Biochemist: The target is a WYL domain-containing protein from Lactobacillus: MRAILQKCYSIPYSCELTKLGKEKASLNLYPTMKIEEKNDNIFLTGACNPSELDYLVDYIIGLGAEAKIIYPEKLKSRYIQKIKKILSKY

The starting antibody Fv, with each chain numbered sequentially, is: VH: EVKLVESGGGLVAPGGSLKLSCAASGFTLSKAYLSWVRQTPEKRLEWVAYIGGGDKYIYYPDTVKGRFTISRDNAKNTLYLQMSSLKSEDTAIYYCIRQLSNAAYWGQGTTLTVSS VL: DVLMTQTPLSLPVSLGDQASISCRSSQTLLFTPGDYLLEWYLQKPGQSPKLLIYRASNRASGVPDRFSGSGSGTDFTLKISRVEAEDLGVYYCFQLLHDPITFGGGTKLEIK

The two are predicted to dock like this:
Amino acid sequence: MRAILQKCYSIPYSCELTKLGKEKASLNLYPTMKIEEKNDNIFLTGACNPSELDYLVDYIIGLGAEAKIIYPEKLKSRYIQKIKKILSKY
Amino acid sequence: EVKLVESGGGLVAPGGSLKLSCAASGFTLSKAYLSWVRQTPEKRLEWVAYIGGGDKYIYYPDTVKGRFTISRDNAKNTLYLQMSSLKSEDTAIYYCIRQLSNAAYWGQGTTLTVSS
Amino acid sequence: DVLMTQTPLSLPVSLGDQASISCRSSQTLLFTPGDYLLEWYLQKPGQSPKLLIYRASNRASGVPDRFSGSGSGTDFTLKISRVEAEDLGVYYCFQLLHDPITFGGGTKLEIK
């Protein structure tokens, strides 16, 4: 049986963070997550398994307005869909 | 403070079953990446179970697949390892582990002995 | 499975010596450019293993700067610039890129 963990890293992702976002994310970096600074910009990068995308969405929601998803579009779409469902309760 | 405390080890006859527990504190178990790792009497480390985000990604090496089941009870903040069809080569200290990108937290371990 | 080979199995030293421990993997551990998913752990007598180095070369929080990790591809090294008594124990390398996660067999660092 081929290892599932290799497939776990098939979806690379990146979020731009504020300085506060960096502080919050640094308290709980999921496996493969790395914070990189390029010029005055801060990025959270990593890779995940396709089955874990919704779990990653929840992590990013926890960062609130301090994170902006750059890629992939699949992650961004799931994030937006969940925010719309939350907003629809009001 | 992150803390992991294993329990439930003991002496079991071959073919028997045992359920290990890992009580977690200082973090929310449902948001964690968790493993069970065992250390044999020869001091070799073997990874035996992994549970990832939302319980959607669970993996076992062939040596224990079909015999061991990792699970968590988020209400009790507790990780489990259900073991069945135990063999003498399953004798080891069993550790639960929370894995992060830049850190790892290990419990103190609980000992399983499989002997006639 | 990815085989992790550590050498030496036993490394007798005097306090203050440099020590070097090798770990070789049967497959590359390259994750992204410059990042290798290899970790080093120290297990002191009577304790559970503790993380020393992550991503091949990064010291975990609280790890003294006398510990350094290096290497790439399939060949990795842990160096201790000046061994202290608290450094004694068994060192393990550990790869997290390939399923199943696998460990080296350990290197015992002990006083001559």

Structural biologist: All structures and binding effects here are computed, not measured, and could be mistaken.

Biochemist: Heavy Lys31 hydrogen-bonds through its backbone to target Tyr55, and heavy Arg98 bonds to target Asn28. Gain, loss or no change from heavy K31V with R98K?

Structural biologist: A large predicted loss. Heavy Lys98 still reaches Asn28, but heavy Val31 bonds to target Tyr30 instead, and neighbouring backbone bonds to target Tyr55 and Glu52 disappear. Neither swap can be blamed alone.

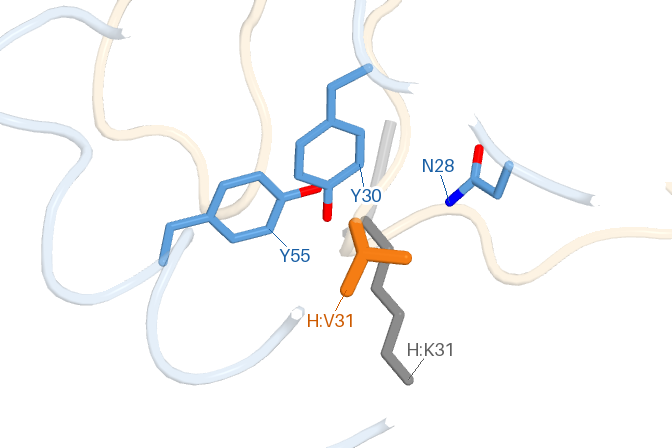
Heavy K31V by target Asn28, Tyr30 and Tyr55, with the old side chain gray, the new orange and the target blue. Only one of the repeated predictions is pictured each time, with dashes for its possible hydrogen bonds; the discussion ignores those that don't recur across predictions.

Biochemist: Heavy Gly52, in CDR-H2, only grazes target Glu52. Does binding get worse or better with G52I?

Structural biologist: Better, the predictions say, and this becomes the baseline. The pose shifts and heavy Ile52 packs against target Tyr30, probably supplying hydrophobic surface that glycine lacks. Heavy Lys31 now bonds to Tyr30, and heavy Tyr57 replaces heavy Tyr33 against target Tyr55.

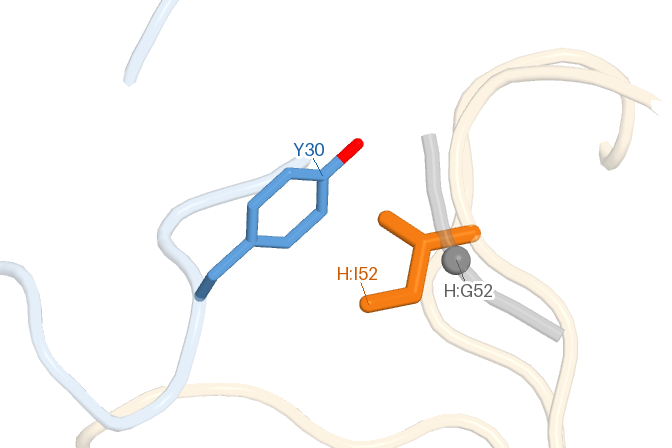
Heavy G52I by target Tyr30, with the old binder laid onto the new pose.

Biochemist: Heavy Ser101, in CDR-H3, rests on target Leu29 and Pro31 and bonds to the backbones of Leu29 and Met33. Summarise the consequence of S101Y.

Structural biologist: Reduced binding is predicted. Tyrosine keeps the Leu29 contacts and reaches target Lys34, but loses Pro31 and the Met33 bond. Its ring probably cannot place a hydroxyl where serine does.

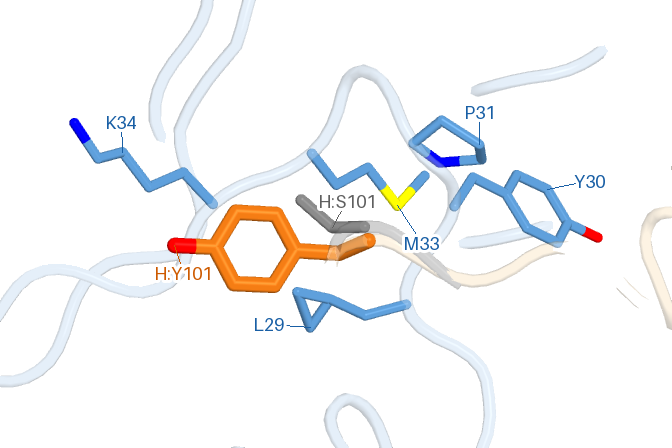
Heavy S101Y among target Leu29, Pro31, Met33 and Lys34.

Biochemist: Heavy Tyr33, in CDR-H1, lies against target Tyr30 and Pro31. Is Y33S harmful or helpful?

Structural biologist: Very harmful, apparently: no reliable pose is predicted. Serine is presumably too small to replace an aromatic face against those rings.

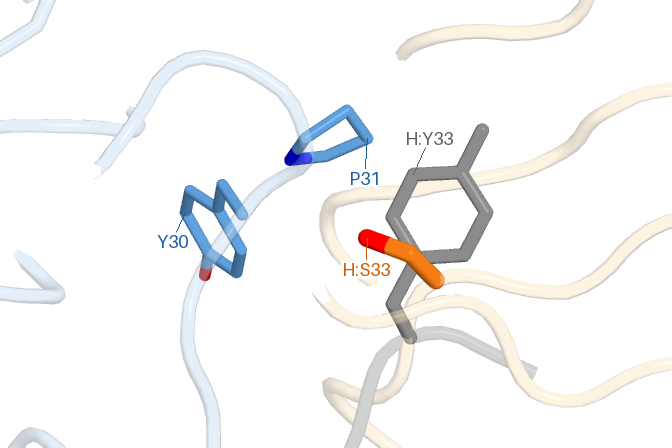
Heavy Y33S by target Tyr30 and Pro31.

Biochemist: Light Thr32 brushes target Ala47, and light Leu96 brushes target Pro31. How would light T32K with L96I change the interaction?

Structural biologist: It is expected to weaken it greatly. Light Ile96 stays marginal, while light Lys32 lands near target Lys34. Charge repulsion is plausible, though the swaps aren't separated.

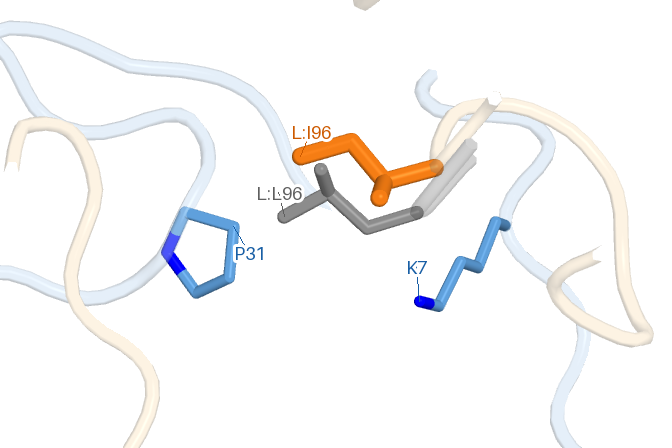
Light L96I near target Lys7 and Pro31.

Biochemist: Heavy Ala32 skims target Asn28 and Tyr30, and heavy Arg98 bonds to target Leu27's backbone. Evaluate the effect of heavy A32F with R98Y on affinity.

Structural biologist: Predicted affinity falls steeply. In a different pose, heavy Phe32 meets target Tyr30, Pro31 and Glu52, but heavy Tyr98 loses the Leu27 bond. The added bulk may not fit the baseline's arrangement.

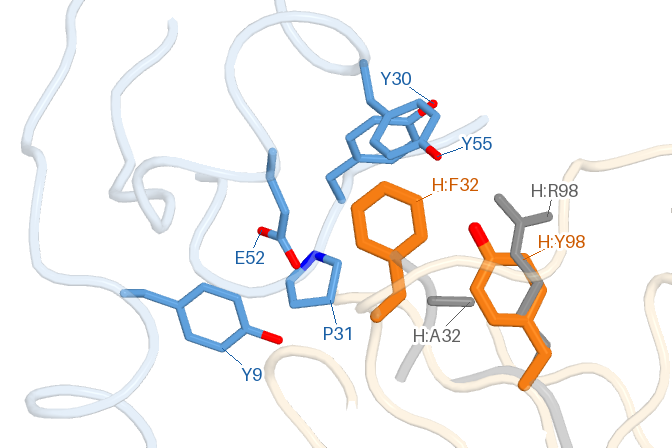
Heavy A32F and R98Y near target Tyr30, Pro31 and Glu52, with the old binder laid onto the new pose.

Biochemist: Heavy Gly53 hardly meets target Tyr30, while heavy Ser101 holds the target's Leu29–Met33 stretch. Gain, loss or no change from heavy G53N with S101R?

Structural biologist: A large predicted loss, with no dependable pose. Arginine may crowd serine's site, though the asparagine could contribute.

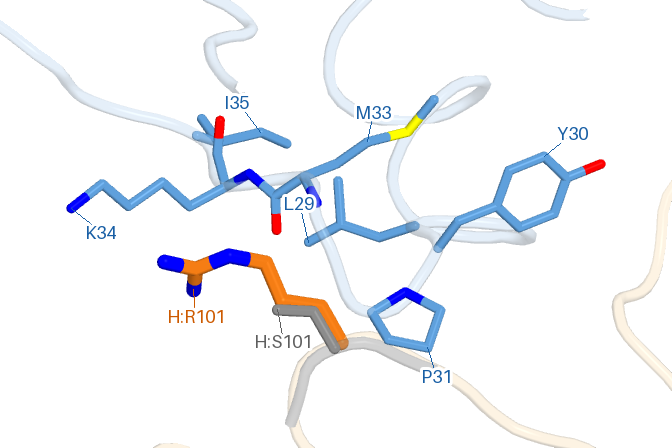
Heavy S101R near target Leu29, Met33 and Lys34, laid onto the baseline's pose.

Biochemist: Light Phe31, in CDR-L1, sits against target Tyr9, Thr32 and Ala47. Is binding worse or better with light F31R plus heavy S101M, replacing that same serine?

Structural biologist: Much worse, most likely, as the model finds no convincing pose. Methionine lacks serine's hydroxyl and arginine puts charge where a ring packed, so either could be responsible.

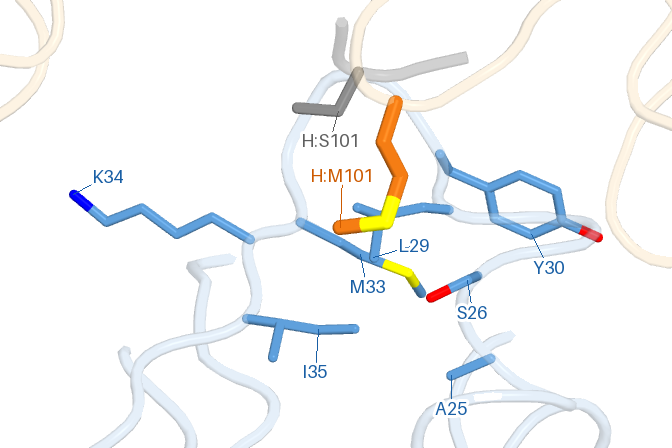
Heavy S101M near target Leu29, Met33 and Lys34, laid onto the baseline's pose.

Biochemist: Heavy Leu100 packs against target Asn28 and Leu29. Summarise the consequence of heavy L100T with light F31D, at the ring beside target Tyr9.

Structural biologist: Sharply reduced binding is predicted. The pose shifts, both new residues make only glancing contact, and heavy Ser101 loses its bond to target Met33. Lost hydrophobic packing is the likely cause.

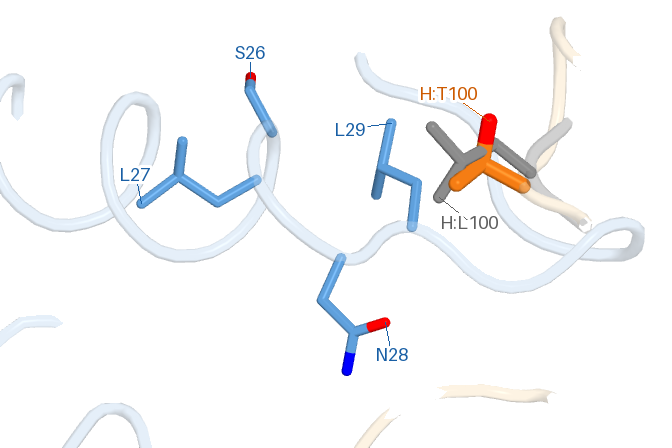
Heavy L100T by target Leu27, Asn28 and Leu29.

Biochemist: Light Leu97, in CDR-L3, leans on target Tyr9. Is light L97F harmful or helpful alongside heavy L100S, at the leucine against target Asn28 and Leu29?

Structural biologist: Very harmful, by prediction. Light Phe97 keeps Tyr9, whereas heavy Ser100 scarcely reaches the target. That suggests the missing heavy leucine matters, without isolating it.

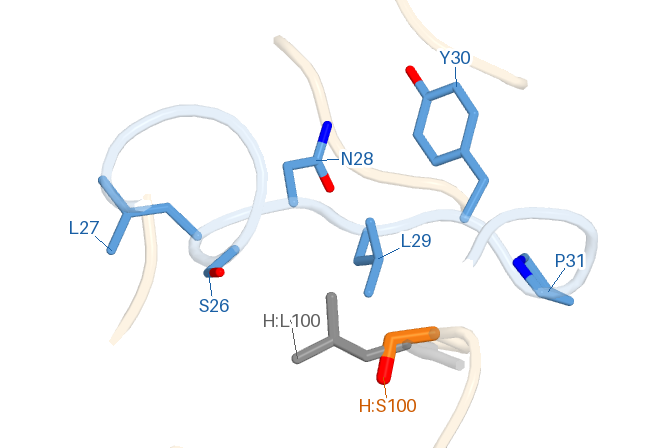
Heavy L100S by target Asn28, Leu29, Tyr30 and Pro31.

Biochemist: How would heavy Y33D, replacing the ring against target Tyr30 and Pro31, change the interaction?

Structural biologist: It would weaken it severely, according to the model, leaving no trustworthy pose. Like serine, aspartate probably cannot cover those rings, and burying its charge would be costly.

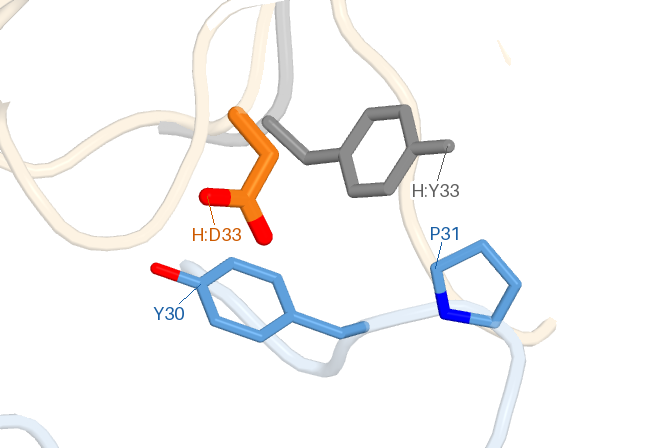
Heavy Y33D by target Tyr30 and Pro31, laid onto the baseline's pose.

Biochemist: Heavy Lys31 bonds to target Tyr30 through its backbone. Evaluate the effect of K31S on affinity.

Structural biologist: No discernible effect is predicted, so the baseline stays. Serine keeps that bond and adds bonds to target Asn28, without evident benefit. The lysine side chain seems dispensable.

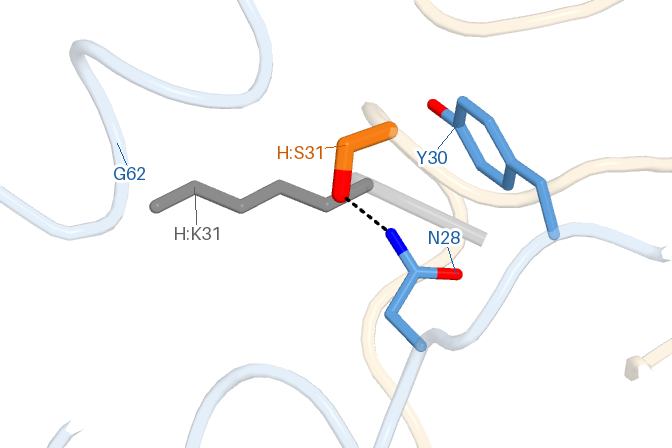
Heavy K31S by target Asn28 and Tyr30.

Biochemist: Light Arg55, in CDR-L2, bonds to target Pro31's backbone but sits near positively charged target Lys34. Gain, loss or no change from R55N?

Structural biologist: A large predicted loss. Asparagine makes no lasting contact, and heavy Ser101 stops packing on target Leu29. Arginine's reach to the backbone apparently outweighs any repulsion.

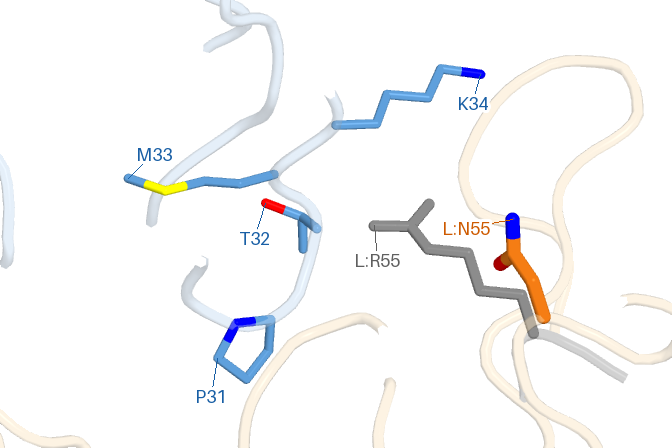
Light R55N by target Pro31, Thr32, Met33 and Lys34.

Biochemist: Heavy Ala32 lightly touches target Asn28 and Tyr30, as light Leu96 does target Pro31. Worse or better with heavy A32I and light L96V?

Structural biologist: Much worse, most likely, with no credible pose predicted. Such faint contacts don't explain it; these residues may support their own loops.

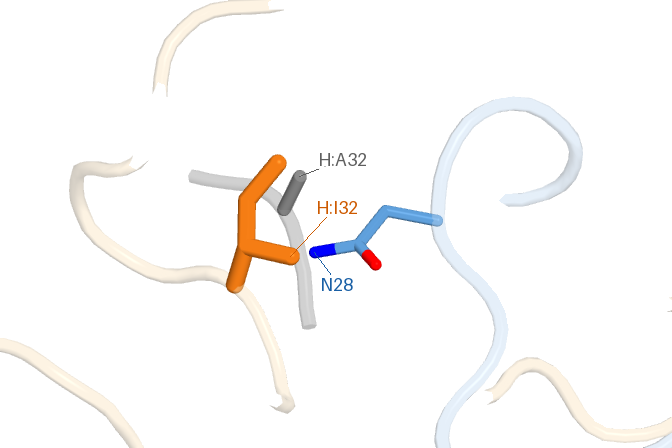
Heavy A32I by target Asn28.

Biochemist: Summarise the consequence of heavy K31R, where the backbone bonds to target Tyr30, with light F31G, where the ring meets target Tyr9, Thr32 and Ala47.

Structural biologist: Greatly reduced binding is predicted, in a shifted pose. Heavy Arg31 keeps its backbone bond, but light Gly31 only brushes Ala47. I suspect the missing ring, although the swaps come together.

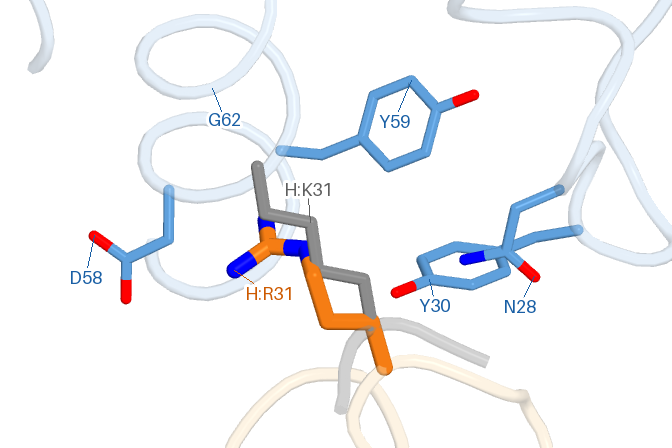
Heavy K31R near target Asn28, Tyr30 and Asp58.

Biochemist: Light Arg55 bonds to target Pro31, and light Leu97 contacts target Tyr9. Is light R55L with L97I harmful or helpful?

Structural biologist: Very harmful, the model suggests. The pose shifts; light Ile97 retains Tyr9, but light Leu55 cannot make arginine's hydrogen bond. That echoes R55N, which is damaging alone.

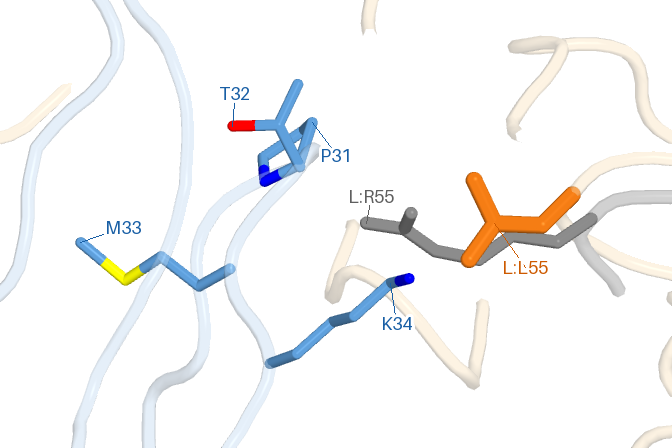
Light R55L by target Pro31, Thr32, Met33 and Lys34.

Biochemist: Heavy Tyr33 covers target Tyr30 and Pro31, while heavy Gly53 just grazes Tyr30. How would heavy Y33F with G53F change the interaction?

Structural biologist: It is predicted to strengthen it, making this mutant the baseline. Heavy Phe33 preserves the ring packing, heavy Phe53 nestles against target Tyr30, Glu52 and Tyr55, and heavy Lys56 gains packing and a backbone bond with Tyr55. The extra aromatic surface plausibly helps, though neither swap is tested alone.

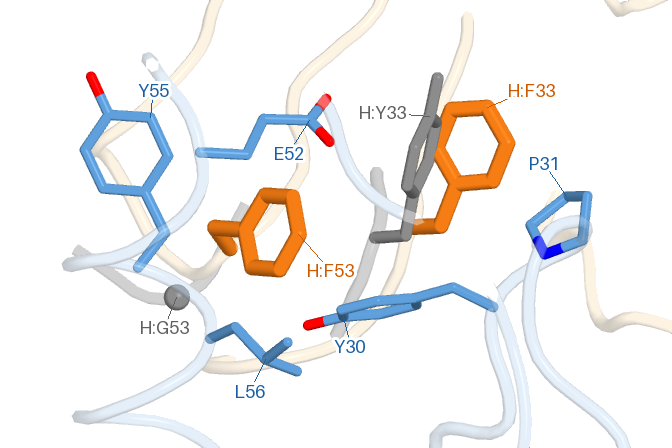
Heavy Y33F and G53F among target Tyr30, Pro31, Glu52 and Tyr55.

Biochemist: Which design is best overall?

Structural biologist: The one carrying heavy Y33F, G52I and G53F, predicted to bind far better than the start: VH: EVKLVESGGGLVAPGGSLKLSCAASGFTLSKAFLSWVRQTPEKRLEWVAYIIFGDKYIYYPDTVKGRFTISRDNAKNTLYLQMSSLKSEDTAIYYCIRQLSNAAYWGQGTTLTVSS VL: DVLMTQTPLSLPVSLGDQASISCRSSQTLLFTPGDYLLEWYLQKPGQSPKLLIYRASNRASGVPDRFSGSGSGTDFTLKISRVEAEDLGVYYCFQLLHDPITFGGGTKLEIK

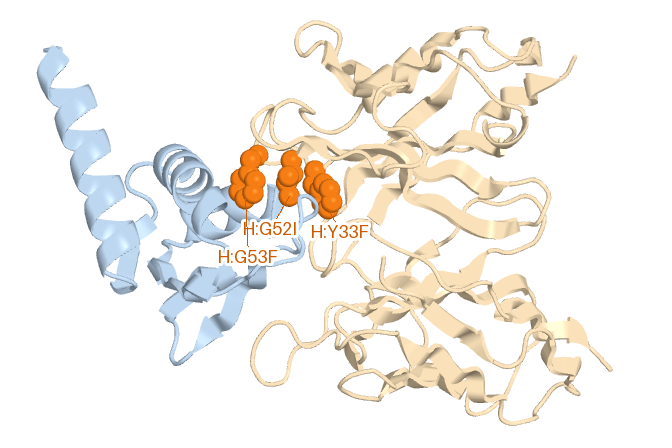
The final complex, target pale blue and binder pale orange, with changed side chains as orange spheres.

Biochemist: What does this target want from a binder?

Structural biologist: The predictions favor hydrophobic cover around target Tyr30, Pro31 and Tyr55: an aromatic ring at heavy 33, isoleucine at heavy 52 and probably phenylalanine at heavy 53. They favor a small hydroxyl at heavy 101 and a long hydrogen-bond donor at light 55, both reaching the target's backbone around Pro31 and Met33.

With evidence only from paired swaps, they also favor keeping heavy Arg98 by target Leu27, heavy Leu100 against target Leu29, and light Phe31 against target Tyr9. Modelled salt bridges join light Asp35, light Asp99 and heavy Lys56 to target Lys34, Lys7 and Asp58 respectively, and heavy 31 tolerates serine.

The predictions argue against small polar residues at the hydrophobic contacts, bulk at heavy 101 and, more tentatively, enlarging heavy Ala32 or adding positive charge near target Lys34.